Interviewer: The target is a DUF5329 domain-containing protein from Chitinivorax, or possibly one domain of it: MMNKPIMWVALAAAGLIGSAQAALDPDSAHEVEDLLKRMGQSGCTFVHNGDAHTAKEAVAHLRLKLEKAGHRLRTTEDFIDQLASKSNLTGRPYLLRCVGLPEMQSARWLRAELKWMRHRSAAE

The starting binder is a nanobody, numbered sequentially along its chain: QVQLVESGGGLVQPGGRLRLSCAASGFTFDLAFMQWYRQSPGTERELVAAIGLLGVYKDYGDSVKGRFTISRDNAKTTVYLEMNSLKPEDTATYYCSALTMEGEYWGRGTQVTVSS

Predicted complex (target, then binder):
């Protein structure tokens, strides 16, 4: 009967120690997904570099950015600040246009939504 | 400087209806999460309804679902509670609450009494 299946192959774990990259923590990944859902359901127009996009198009764009650069993020705030606030190419802020609201920076709206999400979660 | 002023409370018979209003000032209403709470003497304050920034997400306490409707008018900086099919157990002081970027604020409340 083989009593010790533990092999010296535990050296594979050594590679994990030296190669860690930042990634969204589980709570932040959930929050980012919820923010993207709220954006998609908003019915608002999103303006990137002067071009108007539907909410679905804006979400698809941010999901692509997240796929490419999400490994560099740790928190929901990192997502808002680094991917969802402005064009990486031009530096122009992303804007939100909703019927019945003044135009505002998308990041300002996302931060407000995040505060509400966290307040409701704490109350439950 | 923040003000939340509830109105529309009163005495109504069972099965009746009321519409509460909460007029808000002193903060950015468009970025505030708005709520209605209620409290009867000797009980804990309970959530009645909540409404998100765009008016798309709404949440209700179990005892009022299907009878009460929350809404908001951002141009008038006002949140509403439409109350239908009122019951004696709906008797309470109803409070408006705002969660803002600066903090959480409460109104003084308006009394709703449902009695035959």

How does it sit?

Designer: Mostly along the target helix spanning Arg108 to Arg120. The binder's Leu31 and Phe33 in CDR1 and Leu99 and Met101 in CDR3 lie against it. In CDR2, Leu54 nestles among target Cys44, Cys98, Leu101 and Trp109, Tyr57 reaches the helix bearing Arg38 and Gln41, and Asp59 forms a salt bridge with Arg120. All structures and effects here come from computational prediction, judged at the interface, rather than from measurement. Each mutant is compared with the template, the best design so far.

Interviewer: Take F33W. The binder's Phe33 rests on target Trp116 and Arg120.

Designer: The predicted effect is strongly positive, so this becomes the template. Trp33 packs against Trp116 and Glu113 and hydrogen-bonds to the latter. The pose shifts, bringing binder Gln35 and framework Leu47 onto Trp116, and Leu47 onto Arg120. The indole probably helps by combining a broad face with a hydrogen-bond donor that phenylalanine lacks.

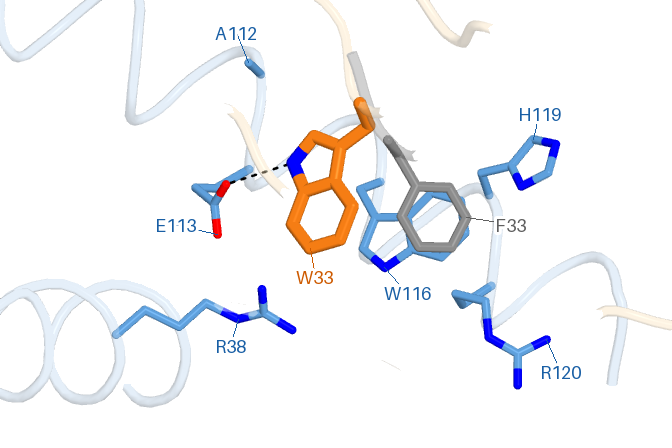
F33W near target Glu113, Trp116 and Arg120, with the old side chain gray, the new one orange and target residues blue. In every panel, a dashed line is a polar contact in that particular model; some don't hold up in repeat predictions, and the text doesn't count them.

Interviewer: What about W33I, replacing that contact with target Glu113 and Trp116?

Designer: It is predicted to diminish binding sharply. Ile33 still touches Trp116, but the Glu113 bond disappears, and binder Gln35, Leu47 and Leu99 come off Trp116. Hydrophobicity alone seems insufficient here.

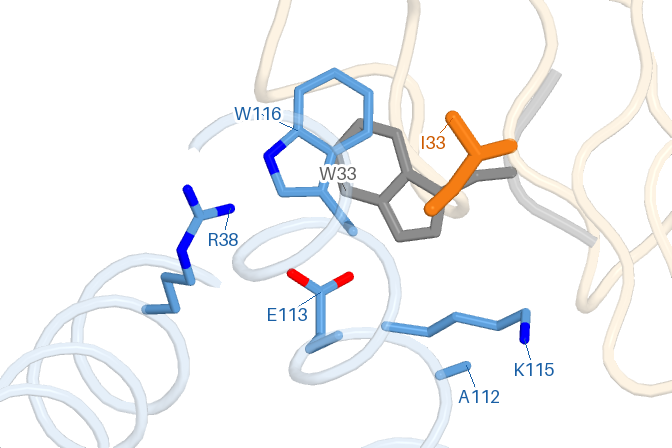
W33I beside target Glu113 and Trp116.

Interviewer: Now D59G, T100V and E104Y together. Asp59 pairs with target Arg120, Thr100 grazes Lys115, and Glu104 hydrogen-bonds to His119.

Designer: The combination is predicted to be highly deleterious. Val100 and Tyr104 preserve their predecessors' contacts, while Gly59 makes no lasting one. The lost salt bridge is my suspect, though this mutant cannot separate the three.

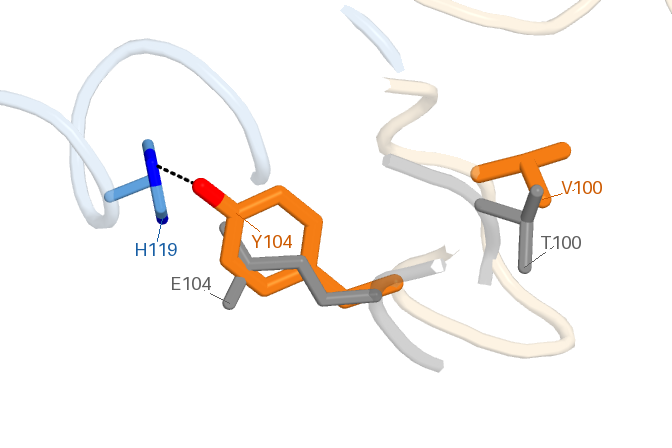
E104Y and T100V, shown with target His119.

Interviewer: And L99F? Leu99 lies against target Lys115, Trp116 and His119.

Designer: The predicted effect is negative. Phe99 keeps those neighbours, but binder Leu47 loses its target contacts and the Asp59 salt bridge breaks. The larger ring may nudge the binder away from that end of the helix.

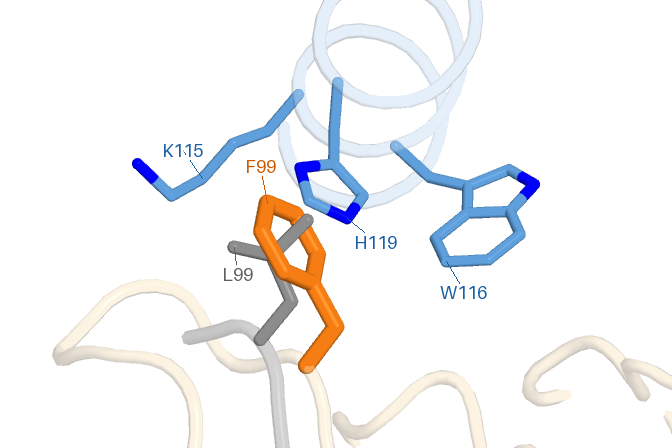
L99F among target Lys115, Trp116 and His119.

Interviewer: Consider L54W, V56H and D59E. Leu54 now sits among target Leu96, Cys98, Leu101 and Trp109, Val56 brushes Gln41 and Ser42, and Asp59 holds Arg120.

Designer: Together they are predicted to diminish binding. Trp54 trades Leu96 for Ser42 and Cys44, His56 meets Ser42, and Glu59 retains the salt bridge, but binder Leu47 lifts off. The added bulk may spoil the fit, though no single mutation can be blamed.

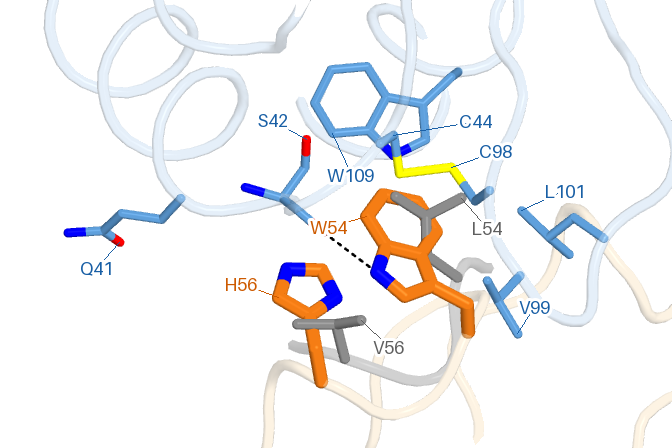
L54W and V56H near target Ser42, Cys44, Cys98, Leu101 and Trp109.

Interviewer: What does D59W do to the position paired with target Arg120?

Designer: It is predicted to be deleterious. Trp59 packs on Trp116 and Arg120, while binder Gln35 and Leu47 leave Trp116. Aromatic packing apparently cannot fully replace the charge pair.

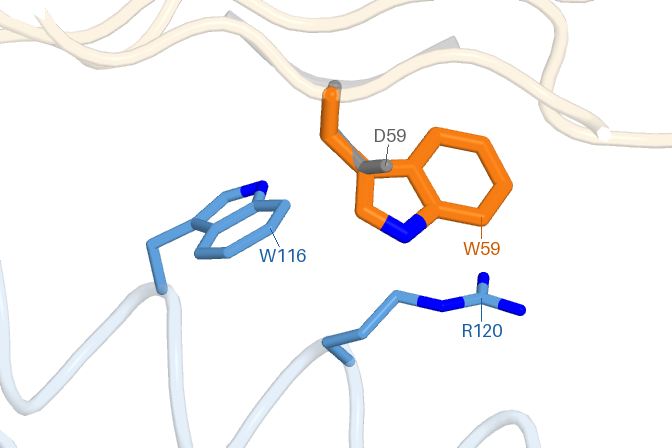
D59W beside target Trp116 and Arg120.

Interviewer: And D59S, a small polar residue in place of that salt bridge?

Designer: The predicted effect is strongly negative. Ser59 has no stable hold on the target, and binder Leu47 loses its contacts too. Short and uncharged, serine probably supplies neither attraction nor the packing that tryptophan offers.

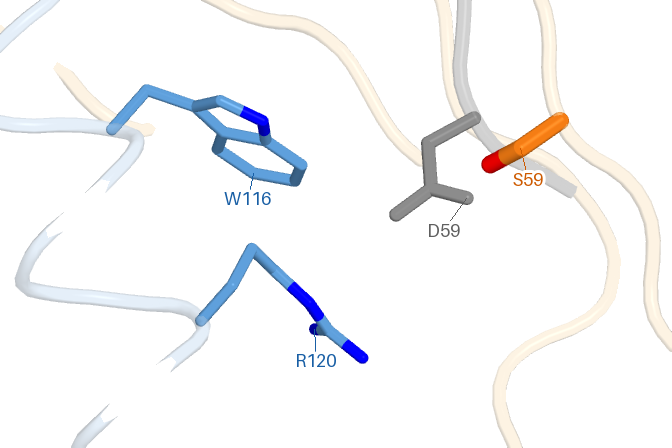
D59S with target Trp116 and Arg120.

Interviewer: How about L31I, W33F and V56A? Leu31 touches target Arg108, Trp33 engages Glu113 and Trp116, and Val56 skims Gln41 and Ser42.

Designer: This mutant is predicted to diminish binding greatly. Ile31 moves to Met104, Ala56 packs on Gln41 and Ser42, and Phe33 returns to Trp116 and Arg120. The pose shifts, and the Glu113 bond and the binder's Gln35 and Leu47 contacts vanish. Undoing F33W is the likely cause, although the others may contribute.

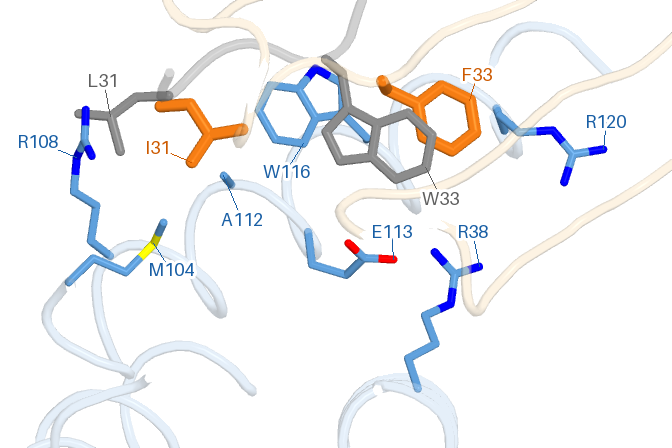
W33F and L31I near target Met104, Arg108, Glu113 and Trp116.

Interviewer: Take L31N, L53Y and L99V. Leu31 contacts target Arg108, Leu53 contacts Trp109 and Ala112, and Leu99 contacts Lys115, Trp116 and His119.

Designer: The set is predicted to be severely deleterious. The binder finds no reliable placement, so there are no new contacts to explain the result. Altering the polarity or size of three packing residues at once may be too disruptive.

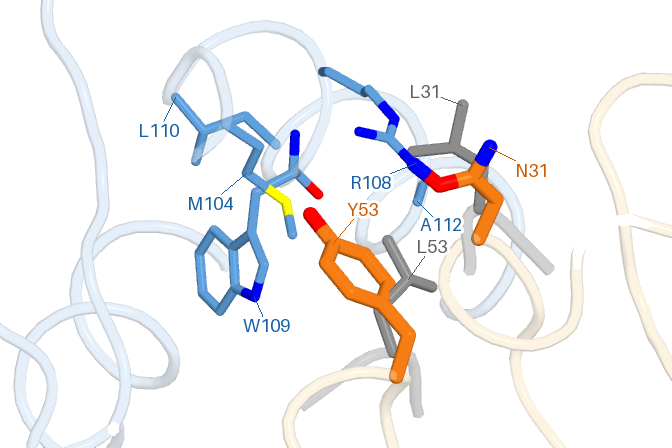
L53Y and L31N, drawn with target Arg108, Trp109 and Ala112.

Interviewer: What about L54K alone, where leucine meets target Leu96, Cys98, Leu101 and Trp109?

Designer: The predicted effect is negative, and large. Lys54 hydrogen-bonds to the Ser42 backbone and keeps Cys98 and Leu101, but abandons Leu96 and Trp109. This nonpolar pocket probably suits a compact hydrocarbon much better than a charged chain.

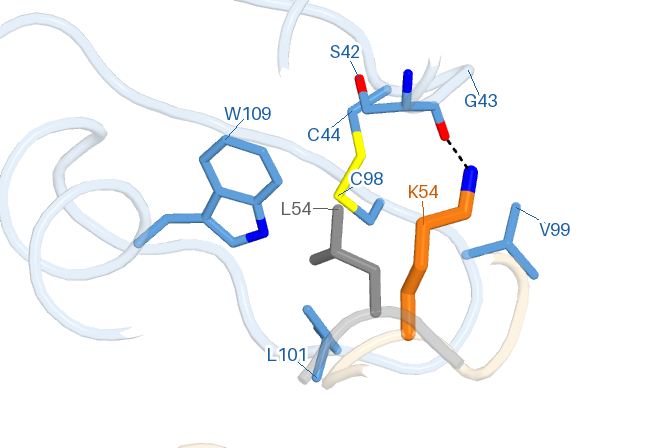
L54K among target Ser42, Cys98, Leu101 and Trp109.

Interviewer: D59N puts a neutral group of similar shape opposite target Arg120, aspartate's partner. How does it fare?

Designer: It is predicted to diminish binding substantially. Asn59 only grazes Arg120, and binder Leu47 again disengages. With size nearly unchanged, this points to the charge as what matters.

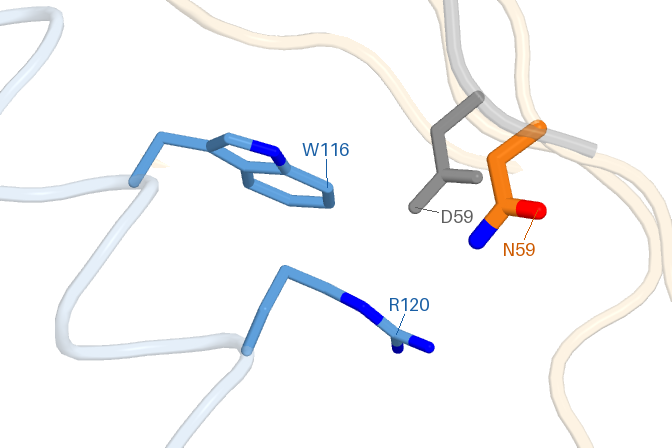
D59N next to target Trp116 and Arg120.

Interviewer: And M101E? The binder's Met101 currently leans on target Arg111 and Lys115.

Designer: It is predicted to boost binding, and joins Trp33 in the template. Glu101 forms a salt bridge with Arg108, and its backbone and that of binder Thr100 hydrogen-bond to Lys115. An acid plausibly complements this positively charged stretch better than methionine does.

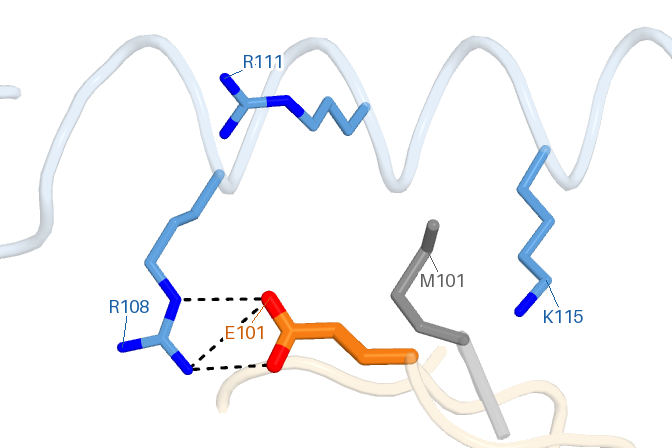
M101E near target Arg108, Arg111 and Lys115.

Interviewer: What of D30G? Asp30 makes only glancing contact with target Pro102 and Met104.

Designer: The mutation is predicted to be deleterious. Gly30 brushes target Leu101, while binder Trp33 loses Ala112 and Leu47 loses Trp116 and Arg120. The local contacts don't explain this, but glycine might loosen CDR1.

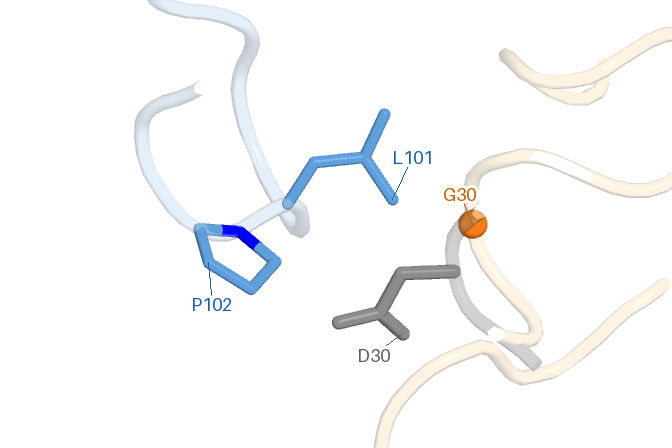
D30G beside target Leu101 and Pro102.

Interviewer: Consider E101F, replacing the glutamate that binds target Arg108 and Lys115.

Designer: The predicted effect is heavily negative. Phe101 packs on Arg111 and Ala112, but the salt bridge and both backbone bonds to Lys115 go. As with methionine, nonpolar contact here seems worth less than charge pairing.

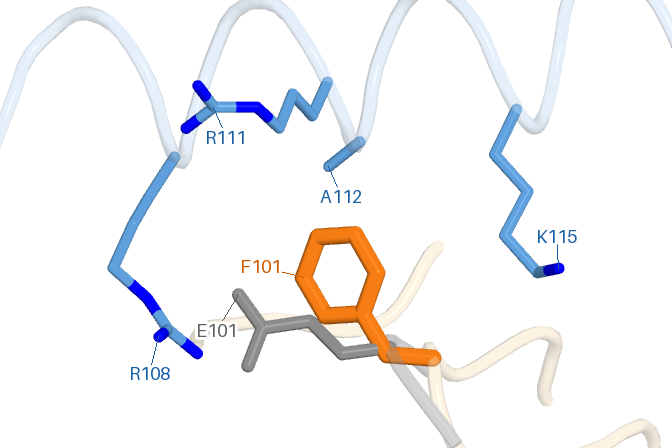
E101F among target Arg108, Arg111, Ala112 and Lys115.

Interviewer: How about L53P, V56I and Y57F? Leu53 touches target Trp109 and Ala112, Val56 skims Gln41 and Ser42, and Tyr57 packs on Arg38, Gln41 and Ser42, with hydrogen bonds to the Arg38 and Ser42 backbones.

Designer: The trio is predicted to be beneficial and is carried into the template. Pro53 keeps Trp109, Ile56 settles against Ser42, and Phe57 stays on Arg38 and Gln41 without the hydrogen bonds. The contacts offer no clear explanation. Proline may stiffen CDR2 and isoleucine may fit more snugly, but neither is tested alone.

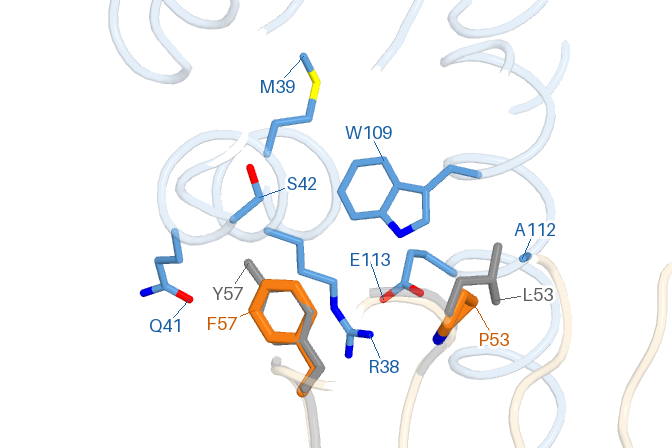
Y57F and L53P near target Arg38, Gln41, Ser42 and Trp109.

Interviewer: And L31I, Q35N and E102D? Leu31 rests on target Arg108 and Trp109, Gln35 on Trp116, and Glu102 lightly on Lys115.

Designer: This mutant is predicted to be roughly neutral, so the template stands. Ile31 swaps Trp109 for Met104, while Asn35 and Asp102 keep the same partners. These conservative changes seem tolerated, at least together.

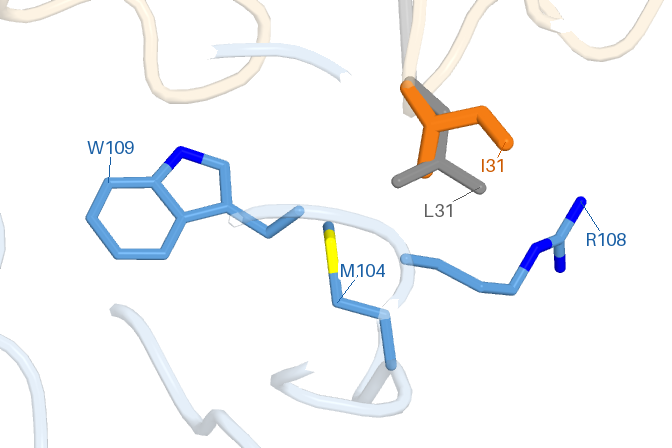
L31I with target Met104, Arg108 and Trp109.

Interviewer: Which design comes out best overall?

Designer: The one carrying F33W, L53P, V56I, Y57F and M101E. It is predicted to bind far better than the start, with a confidently modelled interface. Its sequence is: QVQLVESGGGLVQPGGRLRLSCAASGFTFDLAWMQWYRQSPGTERELVAAIGPLGIFKDYGDSVKGRFTISRDNAKTTVYLEMNSLKPEDTATYYCSALTEEGEYWGRGTQVTVSS

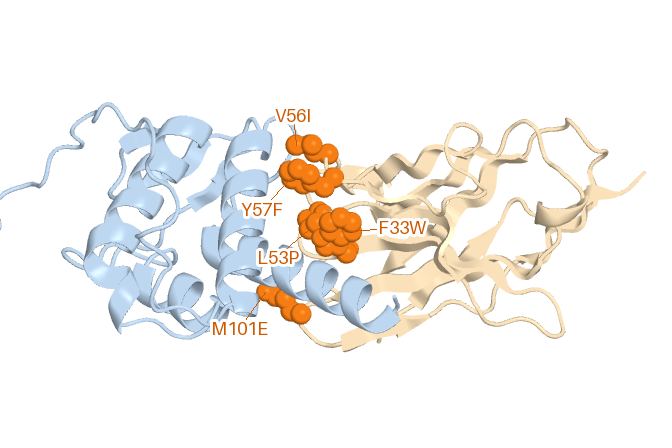
The final complex, with the target pale blue, the binder pale orange and side chains that differ from the start as orange spheres.

Interviewer: So what does this target want from a binder?

Designer: The predictions favor a binder that encloses target Trp116 and meets the charged residues along its helix. That means tryptophan at binder position 33, hydrogen-bonding to Glu113, supported by Gln35, Leu47 and Leu99. It also means acids at binder positions 59 and 101, facing Arg120 and Arg108. In CDR2 they favor leucine at 54 for the nonpolar pocket by target Trp109, along with Pro53, Ile56 and Phe57 as a set.

They disfavor removing either acid, shrinking Trp33, putting lysine at 54, phenylalanine at 99 or glycine at 30. Many weaker mutants also lose binder Leu47's contact with Trp116, so a new local contact is worth checking against what it costs elsewhere.